Minibinder variants against the ribonuclease P protein component

The binder covers a strongly basic face of the ribonuclease P protein component. Helices, strands and loops all contribute to this surface, where arginines and lysines lie alongside several phenylalanines and an isoleucine. No affinity experiment backs what follows: structures and outcomes are both predictions.

Target sequence: MIPDAHRLRHGDDFRRVFRAGVRVRSDHLMAHSLRDVDDSHAARVGFIVSKAVGNAVTRNRVKRRLREIVRPRLGEFGTGSLFVVRALPNAAAADYSQLATEVDDLIGKARKKQNRGRRTRPQT

Starting binder, 89 residues: HLEDEFILVEPSEAEAERIGAQLERVLKGQSESFRRRTVHEVAALNDEGTVWMVEIIVKPGLDADRVHAVIKRRFPGLMPRLIWAKANQ

Structure prediction before any mutation:
């Protein structure tokens, strides 16, 4: 189970991440990531599984795998992060090892994309 | 090659499904710009099912502008909570 301090729970948090977060992609997953203004809280992670993935049993299996992959990696998302992992329609075809590698890739891609956006611009 | 997304976050599955079906019907009937399916369901963090997402995926640029205009005209009540995640975001 994901500890309470690391759970992204509310529709407003999801809306903030979708509206302002960076988007990054792997073969079976997508992620939305936002660095919160208050960057002292624990990383908060949420999960979305597309209905196209399959029936409820299949979706619950994919969700369980993603939770188990994310749980030991909670220290890697960075404090103050809001992070949503989305399972794409083909995610049930990937095994645990593939999804774990992709989660690591998404964390790195999101960090790089957020860092490239952090520049001081001159004002007129 | 990311695409533009129009997103609604709904507190119930029934509302997400209803709104998603209405958007899909209108967009498929009126715009060549609509190329992608709508995703209606999202899992909450602990299997509690507390957040539901409606998503419309479109080509960026003029196609996305056209879809936005159709949504604004046909569903003006959605506009305050409609999220437009642009490809360059």
């Amino acid at each position: 189970m994901i500890p309470d301090a690391h759970r992204l729970r509310h529709g407003d948090d999801f809306r903030r991440v979708f509206r302002a977060g960076v988007r990054v992609r792997s073969d079976h997953l997508m992620a939305h990531s936002l660095r919160d203004v208050d960057d002292s809280h624990a990383a908060r992670v949420g999960f979305i599984v597309s209905k196209a993935v399959g029936n409820a049993v299949t979706r619950n299996r994919v969700k369980r795998r993603l939770r188990e992959i994310v749980r030991p990696r909670l220290g890697e998302f960075g404090t103050g992060s809001l992070f949503v992992v989305r399972a794409l329609p083909n995610a049930a075809a990937a095994d645990y090892s593939q999804l774990a590698t992709e989660v690591d890739d998404l964390i790195g891609k999101a960090r790089k994309k957020q860092n490239r956006g952090r520049r001081t611009r001159p004002q007129t | 090659h990311l695409e533009d997304e129009f997103i609604l976050v709904e507190p119930s599955e029934a509302e997400a499904e209803r709104i998603g079906a209405q958007l899909e019907r209108v967009l498929k009937g009126q715009s060549e710009s609509f190329r992608r399916r709508t995703v209606h369901e999202v899992a909450a963090l602990n299997d509690e099912g507390t957040v539901w997402m409606v998503e419309i995926i479109v080509k960026p640029g003029l196609d996305a502008d056209r879809v936005h205009a159709v949504i604004k005209r046909r569903f003006p009540g959605l506009m305050p909570r409609l999220i437009w995640a642009k490809a360059n975001q």

In the starting model, binder Ile7 and Met53 rest against target Phe18. Binder Glu5, Glu17, Glu41, Asp47 and Glu55 form salt bridges with target Arg23, Lys51, Arg59, Arg67 and Arg86, respectively. Each mutant is made from and compared with the template, meaning the best design so far.

The pair p.Glu41Pro and p.Ile83Val is a probable wash for predicted affinity. Proline removes a binder strand's salt bridge to target Arg59, while Val83 keeps target Arg15 and Arg19 and adds Phe18 as the pose shifts. Either the bridge matters little or new contacts offset it. The starting binder remains the template.

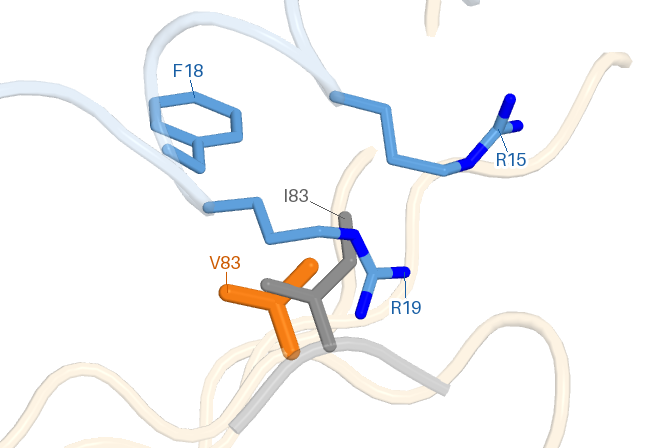
The p.Ile83Val change with target Arg15, Phe18 and Arg19, showing the old side chain in gray, the new in orange and target residues in blue. Dashes in these pictures mark polar contacts in a single prediction; a bond that most other predictions lack is treated as absent in the text.

Predicted affinity after p.Glu5Asp, p.Ile7Val and p.Asn46Gln stands about level with the template's. In a shifted pose, binder Asp5 pairs with target Arg86 instead of Arg23, Val7 still meets target Phe18, and loop residue Gln46 hydrogen-bonds to the backbone of target Arg9. These conservative changes seem to trade comparable contacts, and none is kept.

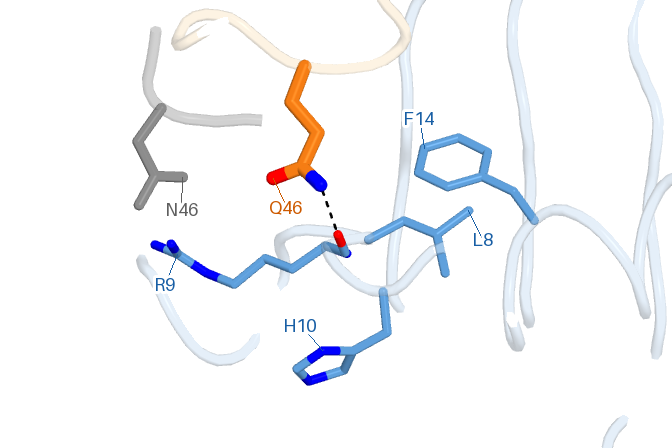
The p.Asn46Gln change near target Arg9, His10 and Phe14, with the old binder laid onto the new pose.

With p.Val42Leu, p.Asp47Glu and p.Lys86Asp introduced, computed affinity falls sharply, and the template stays. Beforehand, binder Val42 grazes target Phe47 and Ile48, Asp47 pairs with target Arg67, and Lys86 has a backbone hydrogen bond to target Arg23. The mutant cannot be placed reliably, so contacts cannot explain the loss.

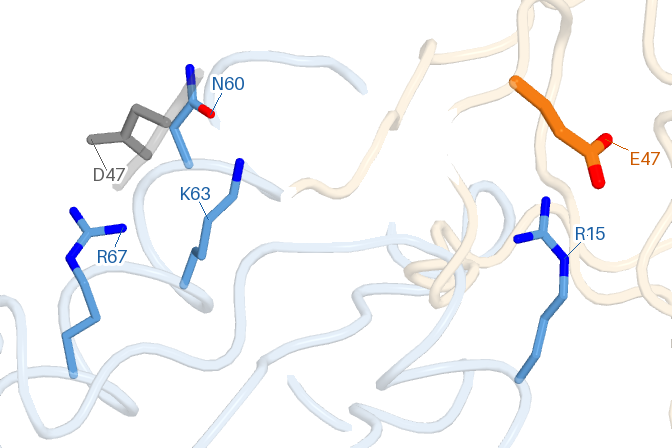
The p.Asp47Glu change laid onto the earlier pose, near target Lys63 and Arg67.

Compared with the template, the binder carrying p.His40Phe, p.Glu41Asp and p.Pro80Gly shows a large gain in predicted affinity. Strand residue 41 exchanges its bridge to target Arg59 for a hydrogen bond and packing with Ser50, whose hydroxyl suits a carboxylate. The pose shifts, moving binder Leu45 from target Phe47 onto Phe14, Phe18 and Ile48. Binder Phe40 has no lasting contact and Gly80 only brushes target Arg19, so Asp41 and the reseated leucine are plausible contributors, though nothing isolates them. This mutant becomes the template.

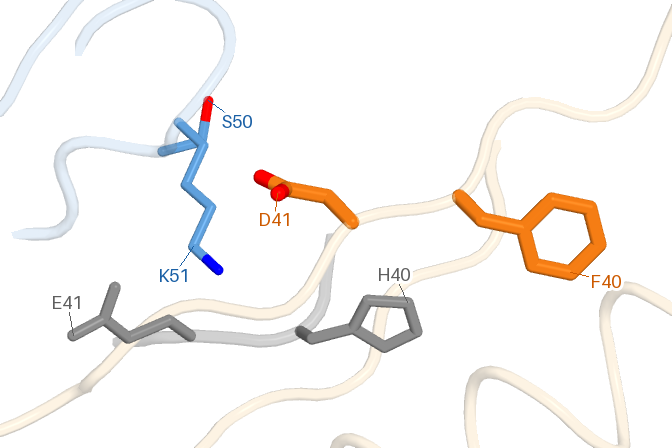
The p.Glu41Asp and p.His40Phe changes near target Ser50 and Lys51, with the old binder laid onto the new pose.

Putting p.Gly80Tyr and p.Leu82Gln in the binder is expected to make it far poorer than the template. Both loop positions previously only skim target Arg19, and the mutant has no trustworthy pose. Disturbed packing within the binder is possible, but the contacts give no answer. Neither change is kept.

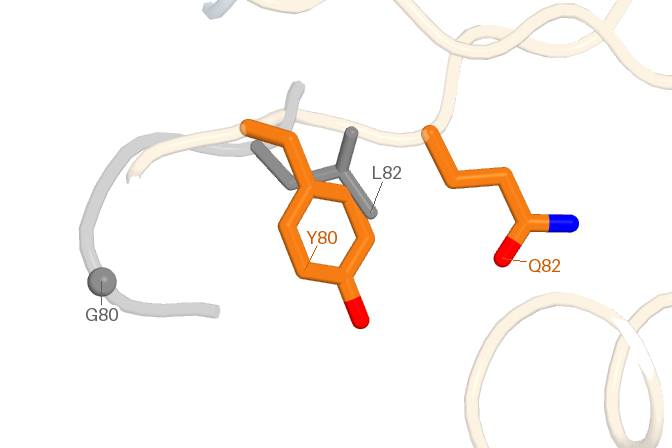
The p.Gly80Tyr and p.Leu82Gln changes laid onto the earlier pose, with no target residue close enough to draw.

The pair p.His1Asn and p.Asn46Leu is a probable impairment to modelled binding and is dropped. Binder residue 1 grazes target Arg25 either way. Residue 46 gives up its hydrogen bond to the target Arg9 backbone for packing on Phe14 and a backbone bond with Phe47, while binder Glu48 loses its bridge to Arg9. A polar amide may hold this loop in a better arrangement.

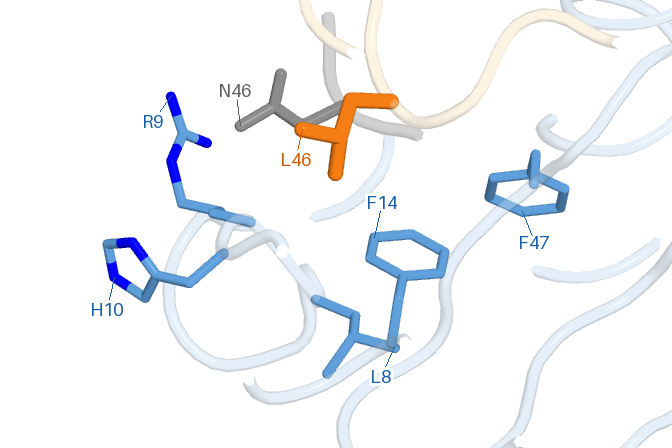
The p.Asn46Leu change with target Arg9, Phe14 and Phe47.

Computed affinity after p.Asp41Thr, p.Asp47Phe and p.Gln89Trp stands below that of the template, which stays. Binder Thr41 touches target Ser50 without the hydrogen bond. The new phenylalanine lies against target Arg7, Phe47, Lys63 and Arg67 but cannot make aspartate's salt bridges, and terminal Trp89 loses a backbone bond to target Lys113. Added packing seems a poor substitute for these polar contacts.

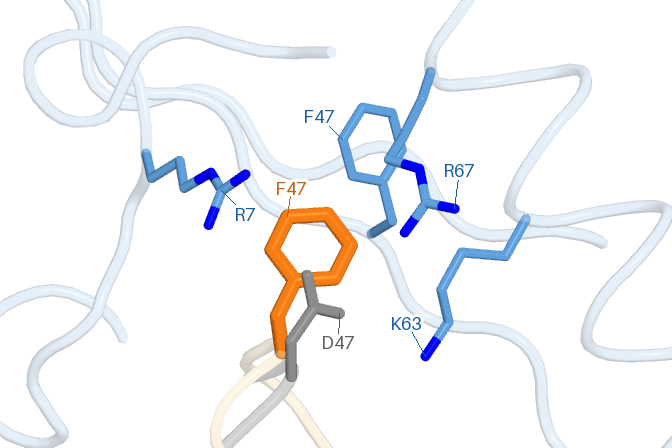
The p.Asp47Phe change with target Arg7, Phe47, Lys63 and Arg67.

With p.Glu5Tyr, p.Ile7Val and p.Lys86Asp introduced, predicted affinity falls, and the mutant is set aside. Binder Tyr5 replaces salt bridges to target Arg23 and Arg86 with packing. Val7 keeps target Phe18, and Asp86 keeps its backbone bond to target Arg23, although neighbouring Ala85 loses its own. Since Val7 appeared earlier without net harm, the charge changes are the likelier causes.

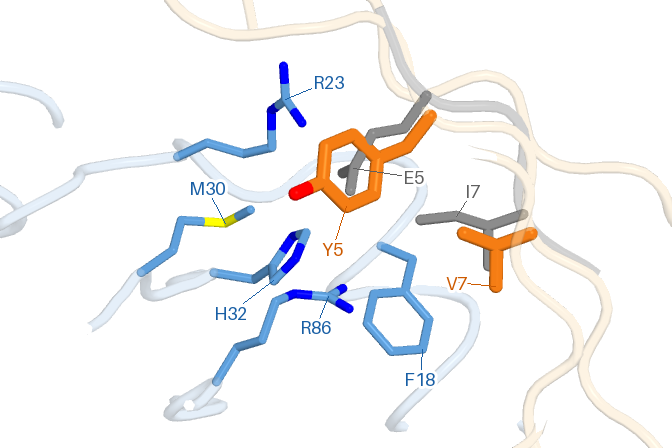
The p.Glu5Tyr and p.Ile7Val changes with target Phe18, Arg23, Met30 and Arg86.

A binder with p.Arg37Lys and p.Gly80Pro is predicted to be on par with the template, which stays. Helix residue 37 has no stable target contact in either form, and residue 80 still brushes target Arg19. Restoring proline at no evident cost suggests that glycine contributed little to the earlier gain.

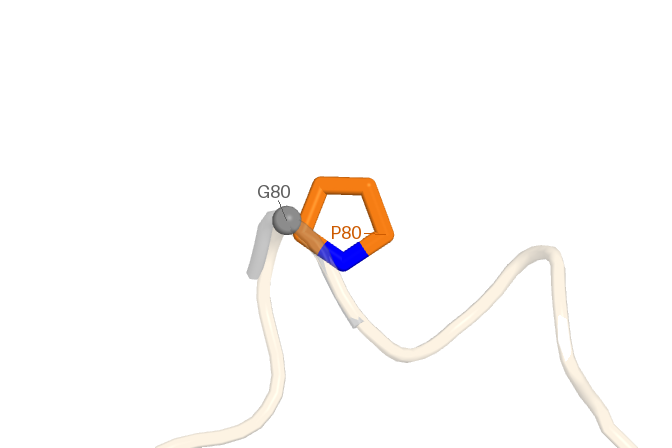
The p.Gly80Pro change, with no target residue close enough to draw.

Together, p.Glu5Asp, p.Met53Gly and p.Gln89Phe are a probable wash for computed affinity and are not kept. Binder Asp5 loses the bridges to target Arg23 and Arg86, strand residue Gly53 leaves target Phe18 and Ile48, and Phe89 releases target Lys113. The contacts do not explain why so much can go.

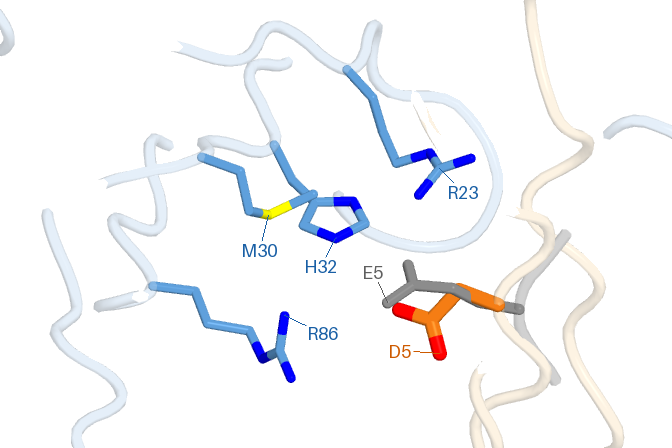
The p.Glu5Asp change with target Arg23, Met30, His32 and Arg86.

Expected affinity after p.Glu48Asn, p.Glu55Ala and p.Gln89His stands roughly level with the template's. The binder loses a loop salt bridge to target Arg9, a strand salt bridge to target Arg86 and the terminal bond to target Lys113. Apparently not every charge pair is needed, even on so basic a surface. The template is unchanged.

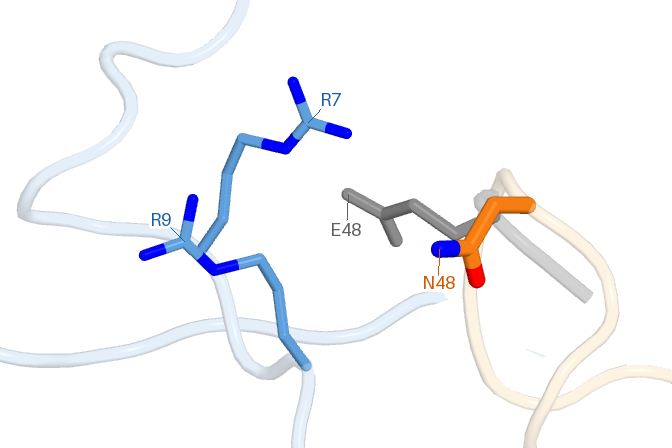
The p.Glu48Asn change with target Arg7 and Arg9.

With p.Val51Ala and p.Lys86Arg introduced, predicted affinity rises, and this mutant becomes the template. Binder loop residue 51 goes from packing against target His10 and Gly11 to skimming Arg9, Gly11 and Phe14. Binder Arg86 retains the backbone bond to target Arg23, and packing on target Ser50 passes from binder Asp41 to Ala43. The smaller alanine may let the loop settle, but neither change is tested alone.

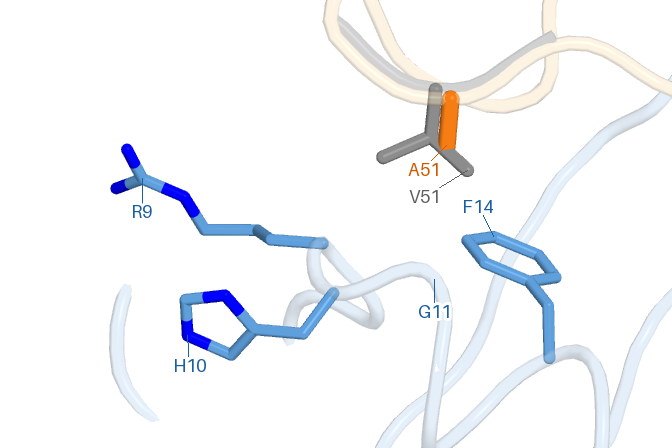
The p.Val51Ala change with target Arg9, His10, Gly11 and Phe14.

Compared with the template, the binder carrying p.Val9Ile and p.Ala87Glu shows essentially unchanged modelled affinity. Strand residue Ile9 keeps target Arg15 and Phe18 and swaps Gly11 for Phe14. Binder Glu87 gains bridges to target Arg23 and Lys113, but nearby backbone bonds to those residues disappear, perhaps cancelling the benefit. Neither change carries forward.

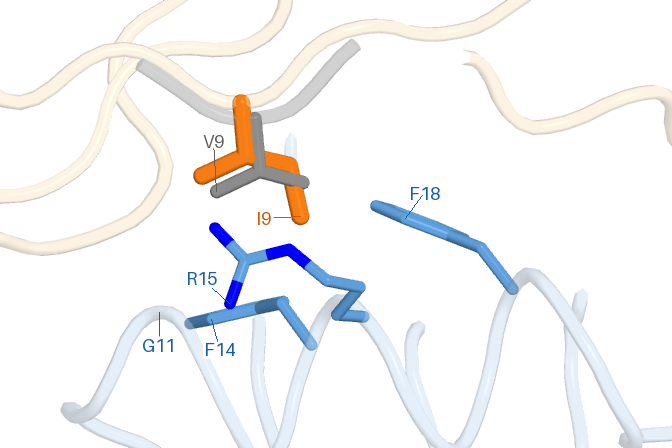
The p.Val9Ile change with target Gly11, Phe14, Arg15 and Phe18.

Putting p.Leu2Ser and p.Ala85Val in the binder is expected to leave it on par with the template, which stays. Both positions still lean on target Arg23, although Ser2 loses target Arg25 and Val85 loses its backbone bond to Arg23. These contacts near the binder's ends appear forgiving.

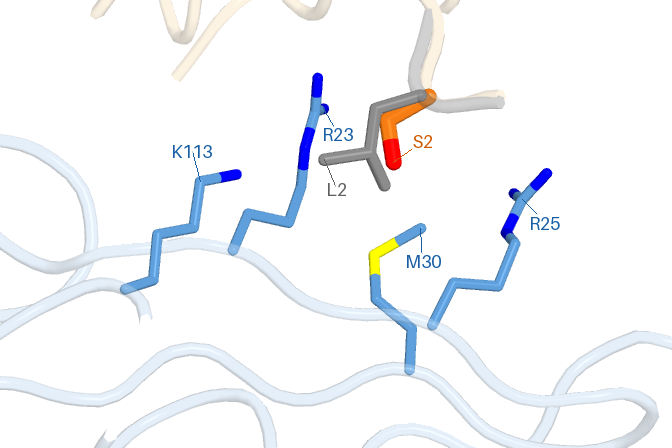
The p.Leu2Ser change with target Arg23, Arg25, Met30 and Lys113.

The set p.Glu17Met, p.Asp41Pro and p.Asp47Glu is a probable impairment to predicted binding and is dropped. Binder helix residue 17 loses only a faint contact with target Lys51. Pro41 cannot supply aspartate's hydrogen bond to target Ser50, and Glu47 keeps target Arg67 but loses Lys63. Either aspartate could matter; the earlier, tolerated proline replaced a glutamate that lacked the Ser50 bond.

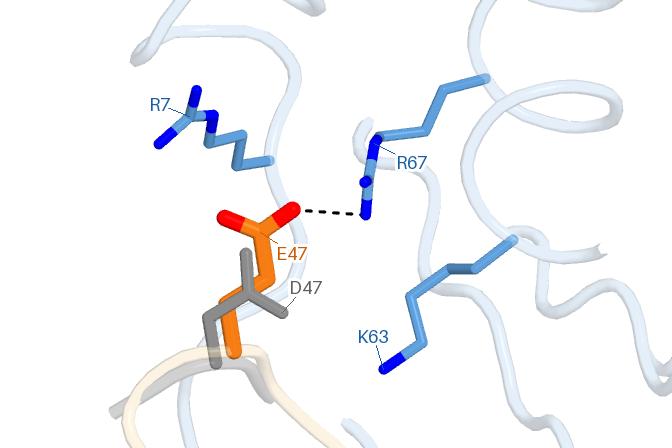
The p.Asp47Glu change with target Arg7, Lys63 and Arg67.

Computed affinity after p.His1Gln and p.Ile7Phe stands about level with the template's. Binder Gln1 drifts from a marginal contact with target Arg25, while strand residue Phe7 keeps target Phe18 and reaches His32. There seems to be room for a ring but little reward, and the template stays.

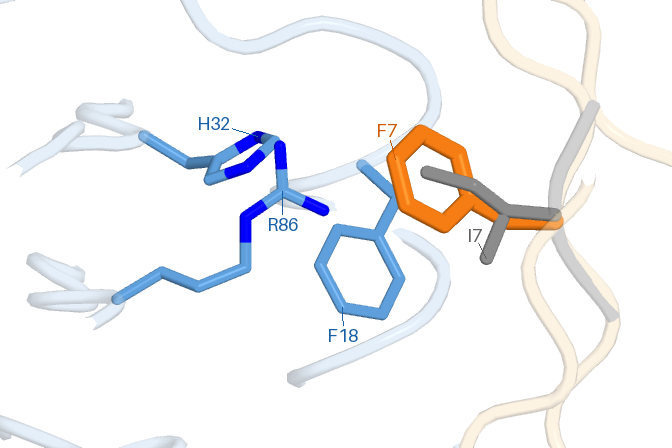
The p.Ile7Phe change with target Phe18, His32 and Arg86.

With p.Asn46Phe, p.Ala87Tyr and p.Gln89Tyr introduced, predicted affinity falls steeply, and none is kept. Binder Phe46 abandons the target Arg9 backbone for Phe47, Val49 and Lys63, and binder Asp47 loses its Lys63 bridge. Tyr87 still only grazes target Arg23, and Tyr89 releases target Lys113, a loss tolerated before. The resemblance to the Leu46 mutant points toward position 46.

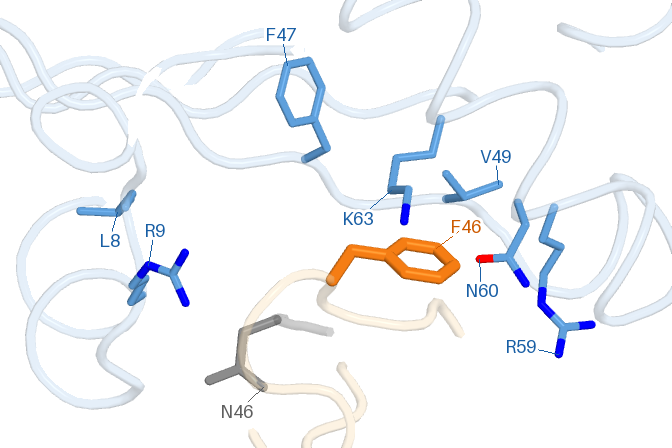
The p.Asn46Phe change with target Arg9, Phe47, Val49 and Lys63.

Compared with the template, the binder carrying p.Leu45His and p.Glu55Lys shows a large loss of predicted affinity. The more polar His45 leaves target Phe14 and Phe18 and only skims Phe47, Ile48 and Lys63. Binder Lys55 puts a positive charge beside target Arg86, formerly its position's salt-bridge partner. Lost hydrophobic packing and repulsion may both contribute, and the template stays.

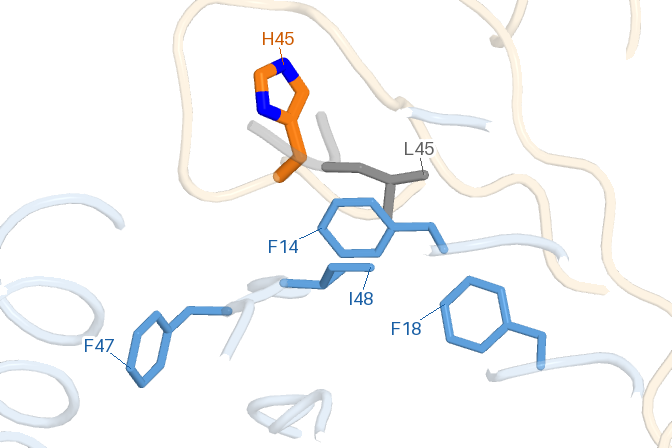
The p.Leu45His change with target Phe14, Phe18, Phe47 and Ile48.

The best design overall carries p.His40Phe, p.Glu41Asp, p.Val51Ala, p.Pro80Gly and p.Lys86Arg. It is predicted to bind far better than the start, with a confidently modelled interface.

Final sequence: HLEDEFILVEPSEAEAERIGAQLERVLKGQSESFRRRTVFDVAALNDEGTAWMVEIIVKPGLDADRVHAVIKRRFPGLMGRLIWARANQ

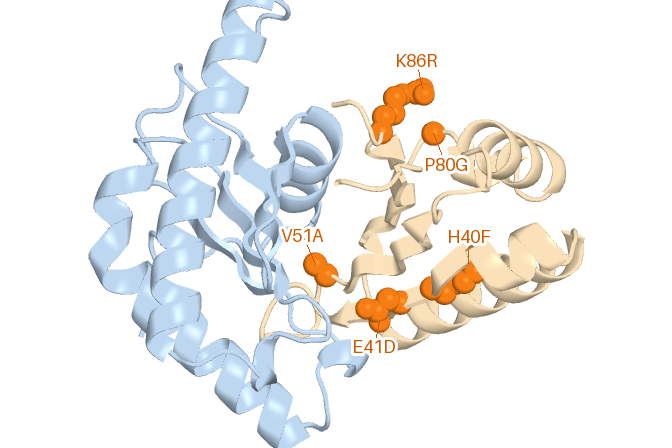
The final complex, with the target in pale blue, the binder in pale orange and side chains that differ from the start as orange spheres.

The predictions favor a binder that covers the target's hydrophobic patch and meets its polar surroundings with short side chains, although grouped changes make each assignment an inference. Binder Leu45 covers target Phe14, Phe18 and Ile48, supported around Phe18 by nonpolar residues at binder positions 7, 9 and 83, where size is flexible. The favored polar contacts are binder Asp41 with target Ser50, an amide at binder position 46 with the target Arg9 backbone, and binder Asp47 with target Lys63 and Arg67. Binder Ala51 and Arg86 are favored as a pair, while the chain ends, Glu48 and Met53 appear negotiable.

The predictions argue against hydrophobic residues at binder position 46, replacing either aspartate at 41 or 47, and an acid at 86. They also disfavor histidine at 45 combined with a positive charge at 55, and tyrosine at 80 combined with glutamine at 82, even though that loop hardly meets the target.